Mutations in a minibinder modelled against general odorant-binding protein 57c-like from Musca

Target sequence: MHFLKIVFIIVTAAALTKAKTFAEVTHNKCRRMYGLSDNETTTMTNLLATIPNDIDVRYKCYMHCIMIGWGHLDEDGRFRIEWIKEDQHLSEDHLKVLENCIERHNGIDDQCEYVFTTTICAMEGYKDLE

Starting binder sequence: SKEEKRREFEELVKLLEKKIEKIEKKGGPSPKIKKMISDFKKVKEKGKKKDVSPSLIAQLFIYVLYFFLFA

Here is the predicted structure of the unmutated complex.
Amino acid sequence: MHFLKIVFIIVTAAALTKAKTFAEVTHNKCRRMYGLSDNETTTMTNLLATIPNDIDVRYKCYMHCIMIGWGHLDEDGRFRIEWIKEDQHLSEDHLKVLENCIERHNGIDDQCEYVFTTTICAMEGYKDLE
Amino acid sequence: SKEEKRREFEELVKLLEKKIEKIEKKGGPSPKIKKMISDFKKVKEKGKKKDVSPSLIAQLFIYVLYFFLFA
């Protein structure tokens, strides 16, 4: 009788479905670091749609924290563009938009503002390619 | 409301699935992109089984940002 084998399979499958994802770990870490509730972080989807100029700095820092989690920023908080080119599958047109946005906003000293503003720039530029 | 969160979840899932389809058409995704796709699917399945929480919406946003900015 393979009862223990069946129980092992069920327990293993359940554990796999309950394993924490990168997004769950990173969301919880970054929102707590900047004092955001789960509800407050849901406004981020609207921020990408409306491109606001004066959002709460905590959202900008939350995005910065996520970027650190992906490994896309260097020790100075700047985009690792050469690493992104090698590690990601962006088209040449999208890479040019991203590079332009990075260069345009390279003068921003605040790392949270730099990441947020560059991201909005890139997302808007990508719309023009569609 | 619960219906509004469900609508937001479904919209984000649909958006992500269309983007992932394009990524897969370009050729086999890298190991990092494959991992992110697998993790997104886990979040999608959680939303099918339970009420959609604000945390789940935020998690989907992280995948939107990743795939649309870097993939």
């Amino acid at each position: 009788m393979h009862f223990l084998k069946i129980v092992f399979i069920i327990v293993t499958a359940a554990a796999l479905t309950k394993a924490k994802t990168f997004a769950e770990v990173t969301h919880n870490k970054c929102r707590r670091m900047y004092g955001l509730s789960d509800n407050e972080t849901t406004t981020m989807t609207n921020l990408l749609a409306t491109i606001p100029n004066d959002i709460d700095v905590r959202y900008k820092c939350y995005m910065h924290c996520i970027m650190i989690g992906w490994g896309h920023l260097d020790e100075d908080g700047r985009f690792r563009i050469e690493w992104i080119k090698e590690d990601q599958h962006l088209s040449e047109d999208h890479l040019k938009v991203l590079e332009n946005c990075i260069e345009r906003h390279n003068g921003i000293d605040d790392q949270c503002e730099y990441v947020f503003t560059t991201t909005i720039c890139a997302m808007e530029g990508y719309k023009d390619l569609e | 409301s619960k219906e509004e969160k469900r609508r937001e979840f479904e919209e984000l899932v649909k958006l992500l699935e269309k983007k992932i389809e394009k990524i897969e058409k370009k050729g086999g995704p890298s190991p990092k992109i494959k991992k992110m796709i697998s993790d997104f699917k886990k979040v999608k399945e959680k939303g099918k089984k339970k009420d959609v929480s604000p945390s789940l919406i935020a998690q989907l946003f992280i995948y939107v940002l990743y795939f649309f900015l870097f993939a």

All structures and effects on binding described here are computational predictions, not measurements.

The first design combines Asp39→Lys and Lys42→Arg in binder helix 2 with Gln59→Val in helix 3. Asp39 and Lys42 rest against target Thr21, and Gln59 against target Ala23 and Glu24. One would expect this variant to bind much more weakly than the parent sequence. Val59 keeps the same neighbours, but both helix 2 positions leave Thr21, and binder Met36 loses target Phe22 and Trp70. Helix 2 may have loosened, though no single mutation can be blamed.

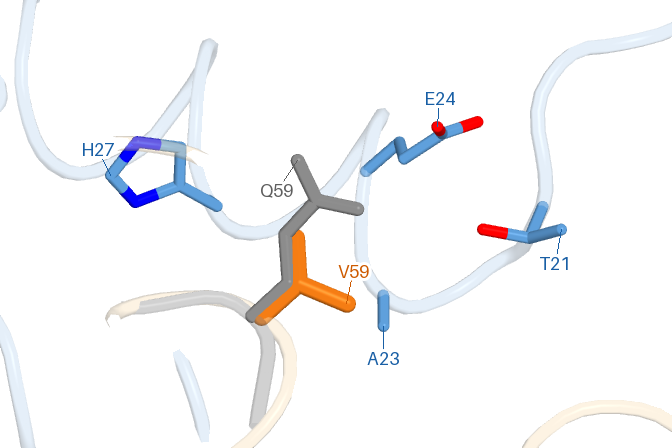
Gln59→Val near target Thr21, Ala23 and Glu24, with the old side chain gray, the new one orange and target residues blue. The close-ups each come from a single predicted structure, whose polar contacts are dashed; the discussion ignores those that don't recur across predictions.

Ile62→Tyr changes a helix 3 residue that contacts target Ala23, His27, Ile66 and Trp70. Against the parent sequence, the variant roughly ties on predicted affinity. The tyrosine trades His27 for target Thr26 and hydrogen-bonds to Trp70, while binder Met36 again loses its contacts. The site seems to accommodate a larger ring without net benefit.

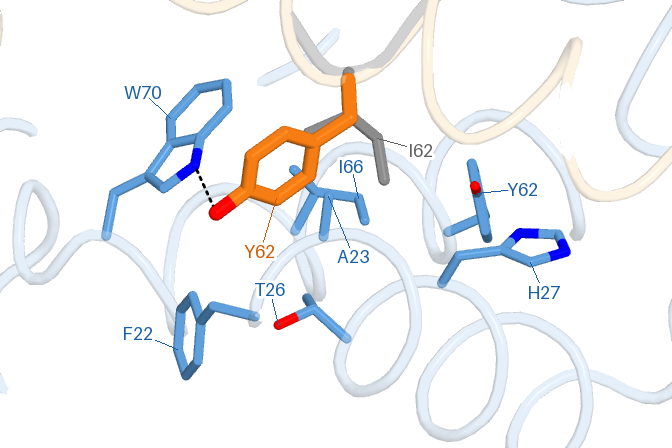
Ile62→Tyr among target Ala23, Thr26, His27, Ile66 and Trp70.

Ala58→Asn replaces a small helix 3 side chain lying against target His27. The modelled result is improved binding, and this design becomes the parent sequence. Asn58 retains His27, reaches target Thr41, and hydrogen-bonds to target Asp38 and Thr42, including their backbones. Its amide probably satisfies polar groups that a methyl cannot, outweighing reduced contact by binder Ile57 and Phe61.

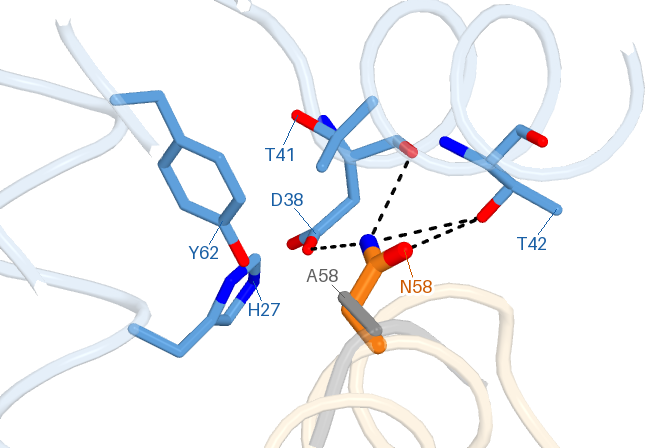
Ala58→Asn beside target His27, Asp38, Thr41 and Thr42.

Ile62→Val shortens the side chain that meets target Ala23, His27, Ile66 and Trp70. The mutation is predicted to leave affinity essentially intact, and the parent sequence stands. Valine gives up only His27, so the nonpolar contact with the remaining residues appears sufficient.

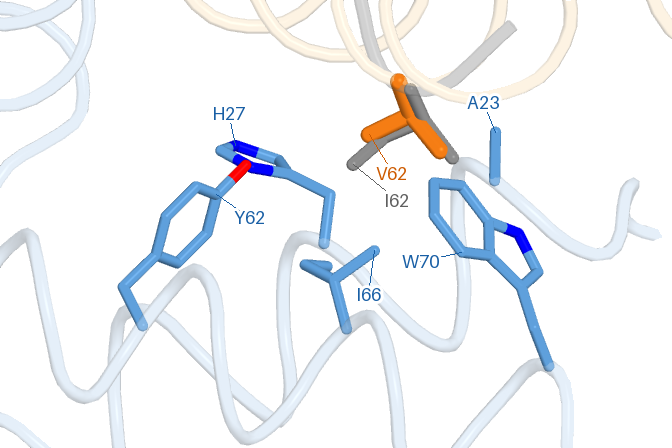
Ile62→Val beside target Ala23, His27, Ile66 and Trp70.

Gly28→Asn adds a side chain in the loop before binder helix 2, where the glycine only grazes target His89. The predicted effect on binding is negligible. Asn28 hydrogen-bonds to His89 through its backbone, which suggests that the new side chain itself has little to do.

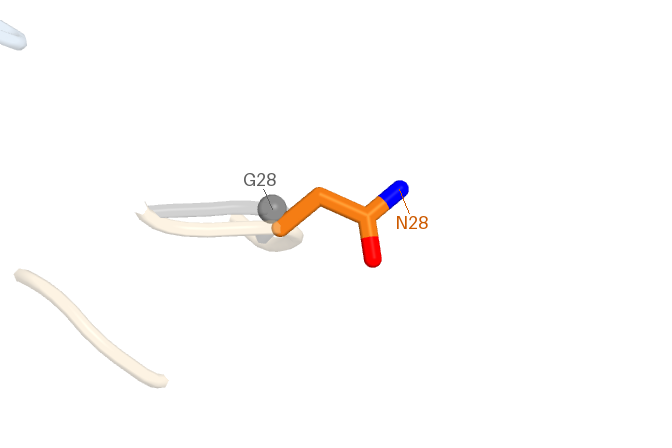
Gly28→Asn, with no target residue near enough to be drawn.

Ile57→Asn, Gln59→Leu and Tyr66→Phe all fall in helix 3. Ile57 brushes target Thr42, Gln59 contacts target Ala23 and Glu24, and Tyr66 lies against target Trp70 and His72. The modelled interaction loses strength against the parent sequence. Asn57 makes no lasting contact, Leu59 adds target His27, and Phe66 keeps the tyrosine's partners. So little is lost that the contacts do not explain the decline.

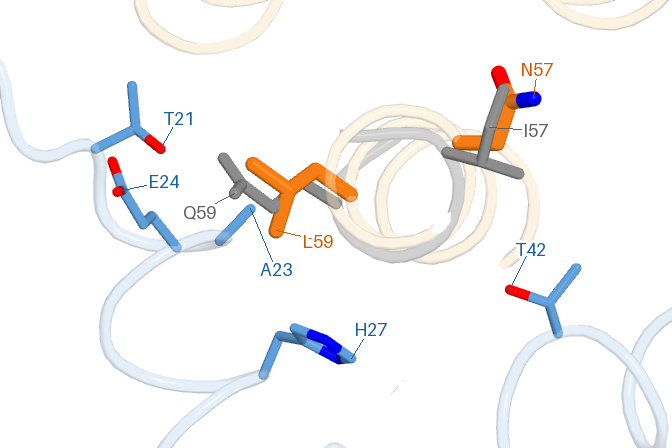
Gln59→Leu and Ile57→Asn near target Ala23, Glu24, His27 and Thr42.

The next design carries Lys32→Val in helix 2 with Leu65→Tyr and Phe68→Leu in helix 3. Lys32 hydrogen-bonds to target His72 and the Trp70 backbone, Leu65 touches target Met63 and Trp70, and Phe68 touches target Met123. One would expect binding about as tight as that of the parent sequence. Val32 leaves the interface and Leu68 keeps Met123, while Tyr65 adds target Ile66, Met67 and Thr119 and a hydrogen bond to the Met63 backbone. Gains at position 65 may offset losses at 32, or neither may matter much.

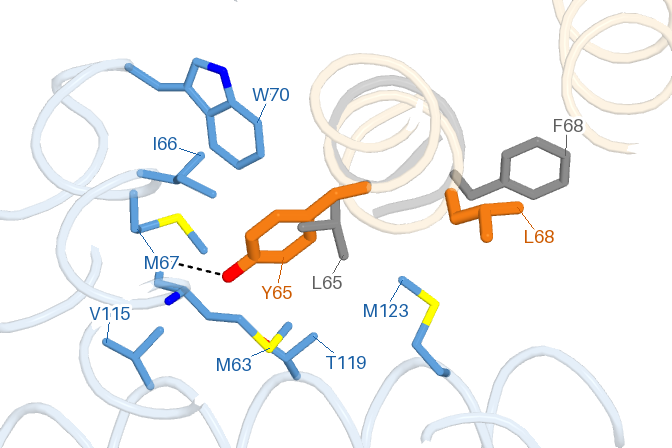
Leu65→Tyr and Phe68→Leu near target Met63, Met67, Trp70, Thr119 and Met123.

Ile57→Leu, Leu65→Val and Leu69→Lys come together in helix 3. Ile57 skims target Thr42 and Leu65 meets target Met63 and Trp70. Leu69 sits among target Met67, Thr119 and Met123, with its backbone hydrogen-bonded to target Tyr126. The variant loses heavily to the parent sequence on predicted affinity. It cannot be placed reliably on the target, so its contacts are unknown. A charge in the largely nonpolar site of Leu69 is a plausible cause, but is not tested alone here.

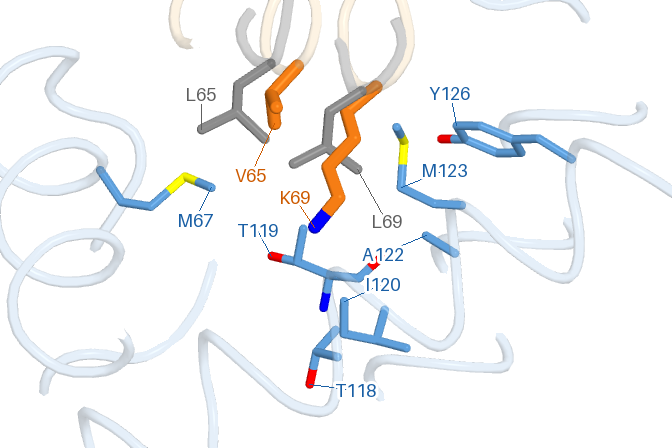
Leu69→Lys and Leu65→Val, overlaid on the parent pose, near target Met67, Thr119, Met123 and Tyr126.

Leu69→Asn alone alters the residue lodged among target Met67, Thr119 and Met123. The computed outcome is much poorer binding. Asn69 keeps the backbone bond to target Tyr126 and leans on that residue, but loses the leucine's other partners, and binder Phe68 also leaves Met123. A short polar amide probably cannot fill this hydrophobic site, and the backbone bond does not compensate.

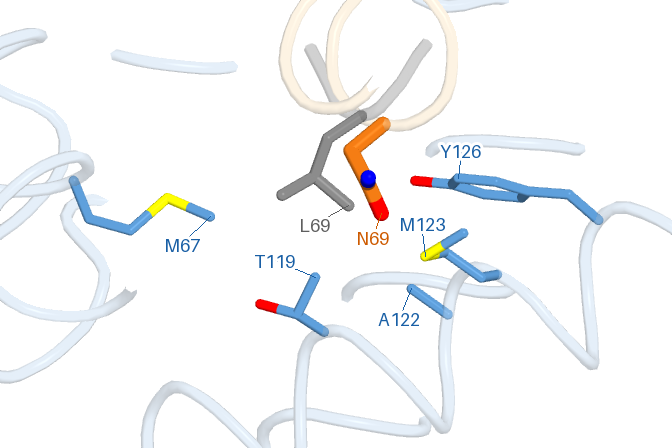
Leu69→Asn near target Met67, Thr119, Met123 and Tyr126.

Leu69→Met places a different side chain at the same site by target Met67, Thr119 and Met123. The mutation largely spares predicted affinity, and the parent sequence is kept. Methionine exchanges Met67 for target Ala122 and preserves the rest, including the bond to target Tyr126. Together with the asparagine and lysine variants, this suggests that hydrophobic bulk matters more here than exact shape.

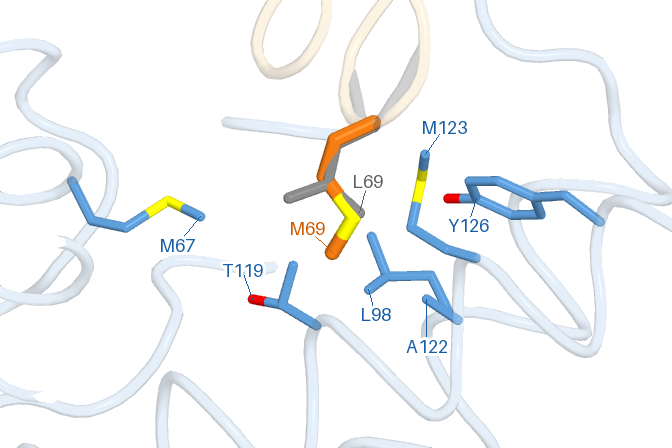
Leu69→Met near target Met67, Thr119, Ala122, Met123 and Tyr126.

Gly28→Ser, Ile33→Leu and Tyr63→Trp span the loop, helix 2 and helix 3. Gly28 is at the fringe of target His89, Ile33 rests on that histidine, and Tyr63 contacts target Ala23. The combination is predicted to enhance binding, and all three mutations pass into the new parent sequence. Ser28 and Leu33 behave like their predecessors, whereas Trp63 extends to target Thr21. Elsewhere, binder Ser55 gains a hydrogen bond to target Glu24, and binder Lys32 loses its bond to target His72. The broader indole may cover more surface, but its share of the gain is not isolated.

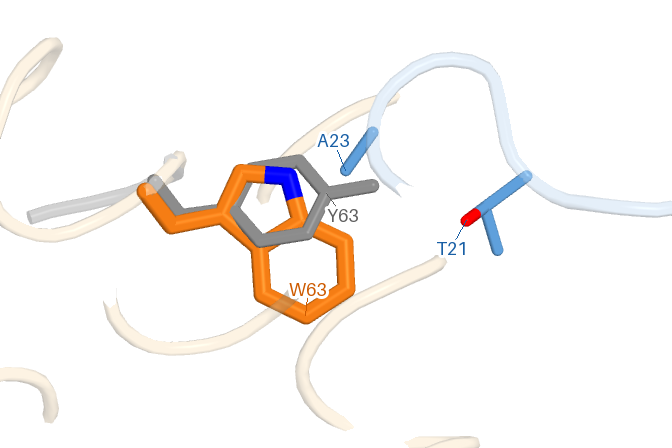
Tyr63→Trp beside target Thr21 and Ala23.

Phe61→Tyr and Phe70→Asp in helix 3 accompany Ala71→Leu at the binder's C-terminus. Phe61 contacts target Met44, Thr45, Leu48 and Tyr62, Phe70 is surrounded by target Met67, Trp70, His72, Phe79, Ile84 and Leu98, and Ala71 grazes target His89 and Leu90. The predicted interaction is far weaker than that of the parent sequence. The binder shifts: Tyr61 retains only Thr45 and hydrogen-bonds to target Asn46, Asp70 lies outside the pocket, and Leu71 meets target Leu48 and Met123. The cost of burying a carboxylate among nonpolar side chains is the likeliest reason, although the other mutations may contribute.

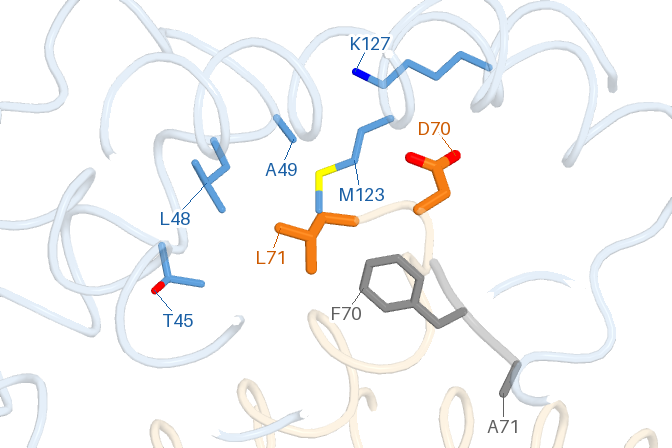
Phe70→Asp and Ala71→Leu, with the parent binder overlaid on the new pose, near target Leu48, Met123 and Lys127.

Another design joins Lys50→Gly, in a loop that makes no stable target contact, with Ile62→Val and Tyr66→Pro. Ile62 touches target Ala23, Ile66 and Trp70, and Tyr66 lies on target Trp70 and His72. One would expect much weaker binding than with the parent sequence. Gly50 remains uninvolved, Val62 rearranges to reach target Phe22, Thr26 and His27, and Pro66 loses His72. Since valine was tolerated earlier, suspicion falls mainly on the proline, which removes an aromatic ring and probably distorts helix 3.

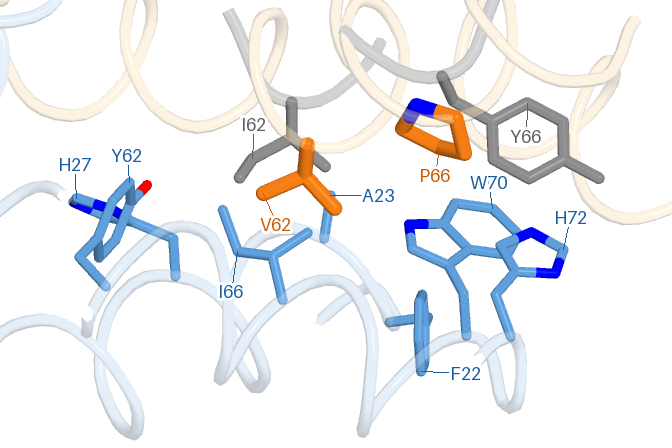
Ile62→Val and Tyr66→Pro near target Phe22, Ala23, His27, Trp70 and His72.

Ile57→Pro changes a residue early in helix 3 that rests on target Thr42. The variant falls far behind the parent sequence on predicted affinity. Pro57 makes no persistent contact, and nearby binder residues suffer too: Pro54 leaves target Asp38, Ser55 loses its bond to target Glu24, and Asn58 loses one to target His27. Proline lacks a backbone amide hydrogen and may deform this turn. The asparagine and leucine variants also fared poorly, though each carried other mutations.

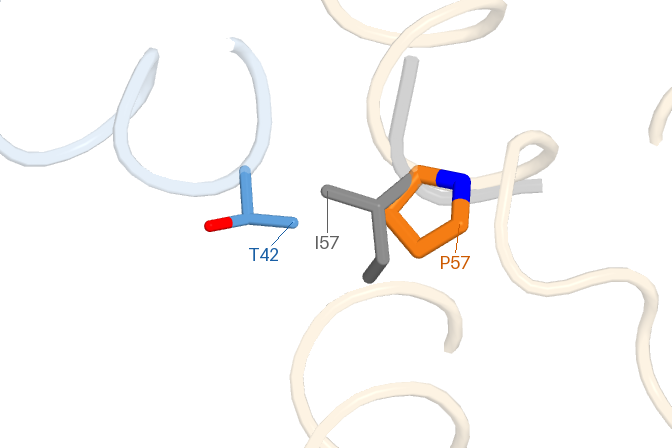
Ile57→Pro beside target Thr42.

Glu8→Asp and Leu12→Tyr in helix 1 are combined with Ser55→Tyr in helix 3. Glu8 lightly touches target Thr42, Leu12 rests on target Thr45, and Ser55 hydrogen-bonds to target Glu24. The computed result is much poorer binding. Asp8 disengages, Tyr12 only skims Thr45, and binder Leu65 loses target Met67, while Tyr55 keeps the Glu24 bond and adds target Asn28. These modest changes do not clearly account for so large a drop.

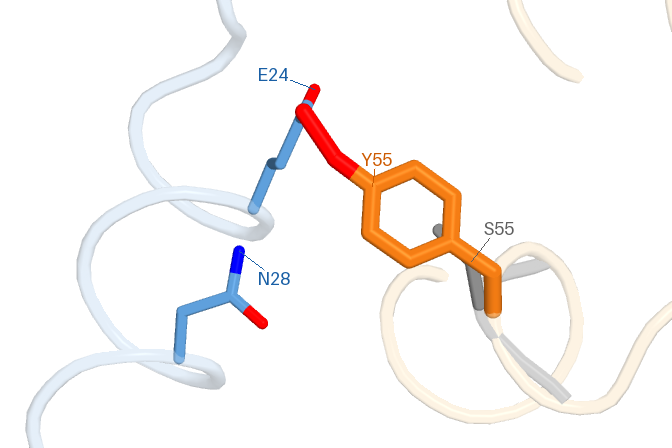
Ser55→Tyr beside target Glu24 and Asn28.

Ser55→Asn by itself changes the hydrogen-bond partner of target Glu24. The mutation is expected to leave affinity about where it was. Asn55 preserves the bond and also lies against the glutamate, so either small polar side chain seems able to serve.

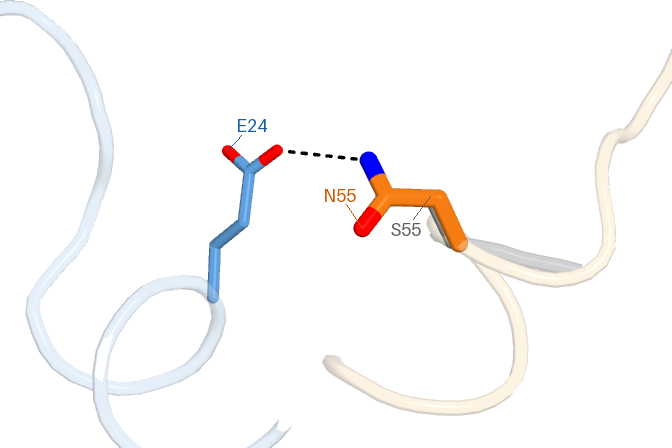
Ser55→Asn beside target Glu24.

Ile62→Val is now made alone in the Trp63-containing parent sequence, where the isoleucine contacts target Ala23, Ile66 and Trp70. The prediction is no appreciable change in binding. Valine keeps the same partners, again suggesting that the extra carbon of isoleucine is dispensable.

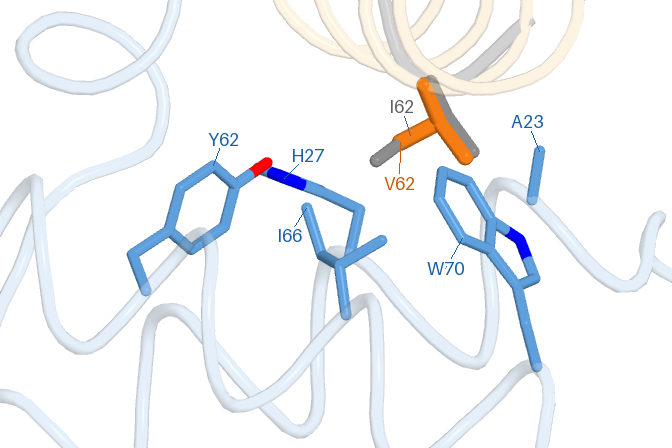
Ile62→Val in the Trp63 background, near target Ala23, Ile66 and Trp70.

Lys32→Tyr and Leu33→Asn in helix 2 are paired with Phe70→Ile. Lys32 has only glancing contact with target Trp70, His72 and Trp83, Leu33 rests on target His89, and Phe70 occupies the pocket of target Met67, Trp70, His72, Phe79, Ile84 and Leu98. The modelled interaction loses a great deal of strength against the parent sequence. Tyr32 stays peripheral, Asn33 keeps little hold on His89, and Ile70 reaches only His72 and Ile84. An underfilled pocket would fit both this and the aspartate variant, but the helix 2 mutations may share responsibility.

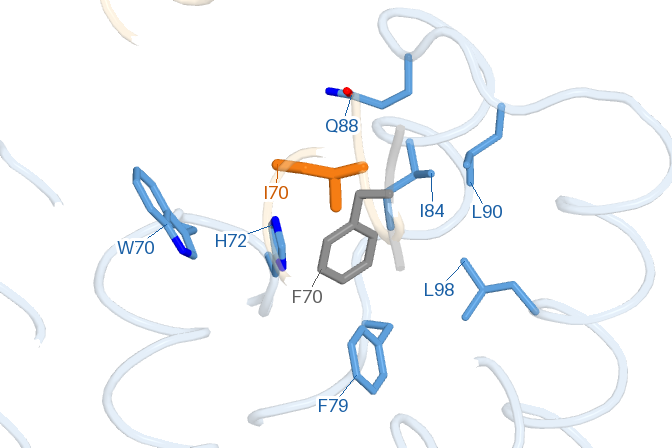
Phe70→Ile among target Trp70, His72, Phe79, Ile84 and Leu98.

The best design overall carries Gly28→Ser, Ile33→Leu, Ala58→Asn and Tyr63→Trp. It is predicted to bind better than the starting binder, and its interface is modelled with confidence.

Final binder sequence: SKEEKRREFEELVKLLEKKIEKIEKKGSPSPKLKKMISDFKKVKEKGKKKDVSPSLINQLFIWVLYFFLFA

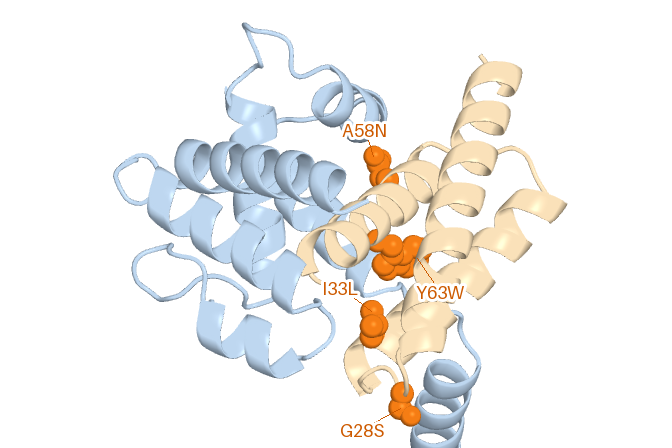
The final complex, with the target pale blue, the binder pale orange and side chains that differ from the start as orange spheres.

For this target, the predictions favor an intact helix 3 that is polar at its start and hydrophobic toward its end. At the polar end, binder Asn58 hydrogen-bonds to target His27, Thr41 and the backbones of Asp38 and Thr42, and it is the only mutation shown to help on its own. Serine or asparagine at binder position 55 serves target Glu24. At the other end, position 69 favors leucine or methionine against target Thr119 and Met123, and position 70 appears to need a large aromatic side chain, though it was changed only in combination.

In between, the best design keeps binder Phe61 against target Met44, Thr45 and Leu48, Trp63 over target Thr21 and Ala23, Leu65 by target Met63 and Met67, and Tyr66 against target Trp70 and His72. Position 62 accepts isoleucine, valine or tyrosine. Outside helix 3, binder Leu12 and Leu33 add nonpolar contacts with target Thr45 and His89, respectively. The predictions disfavor polar or charged side chains at 69, proline at 57, and probably also proline at 66 and a smaller or charged residue at 70.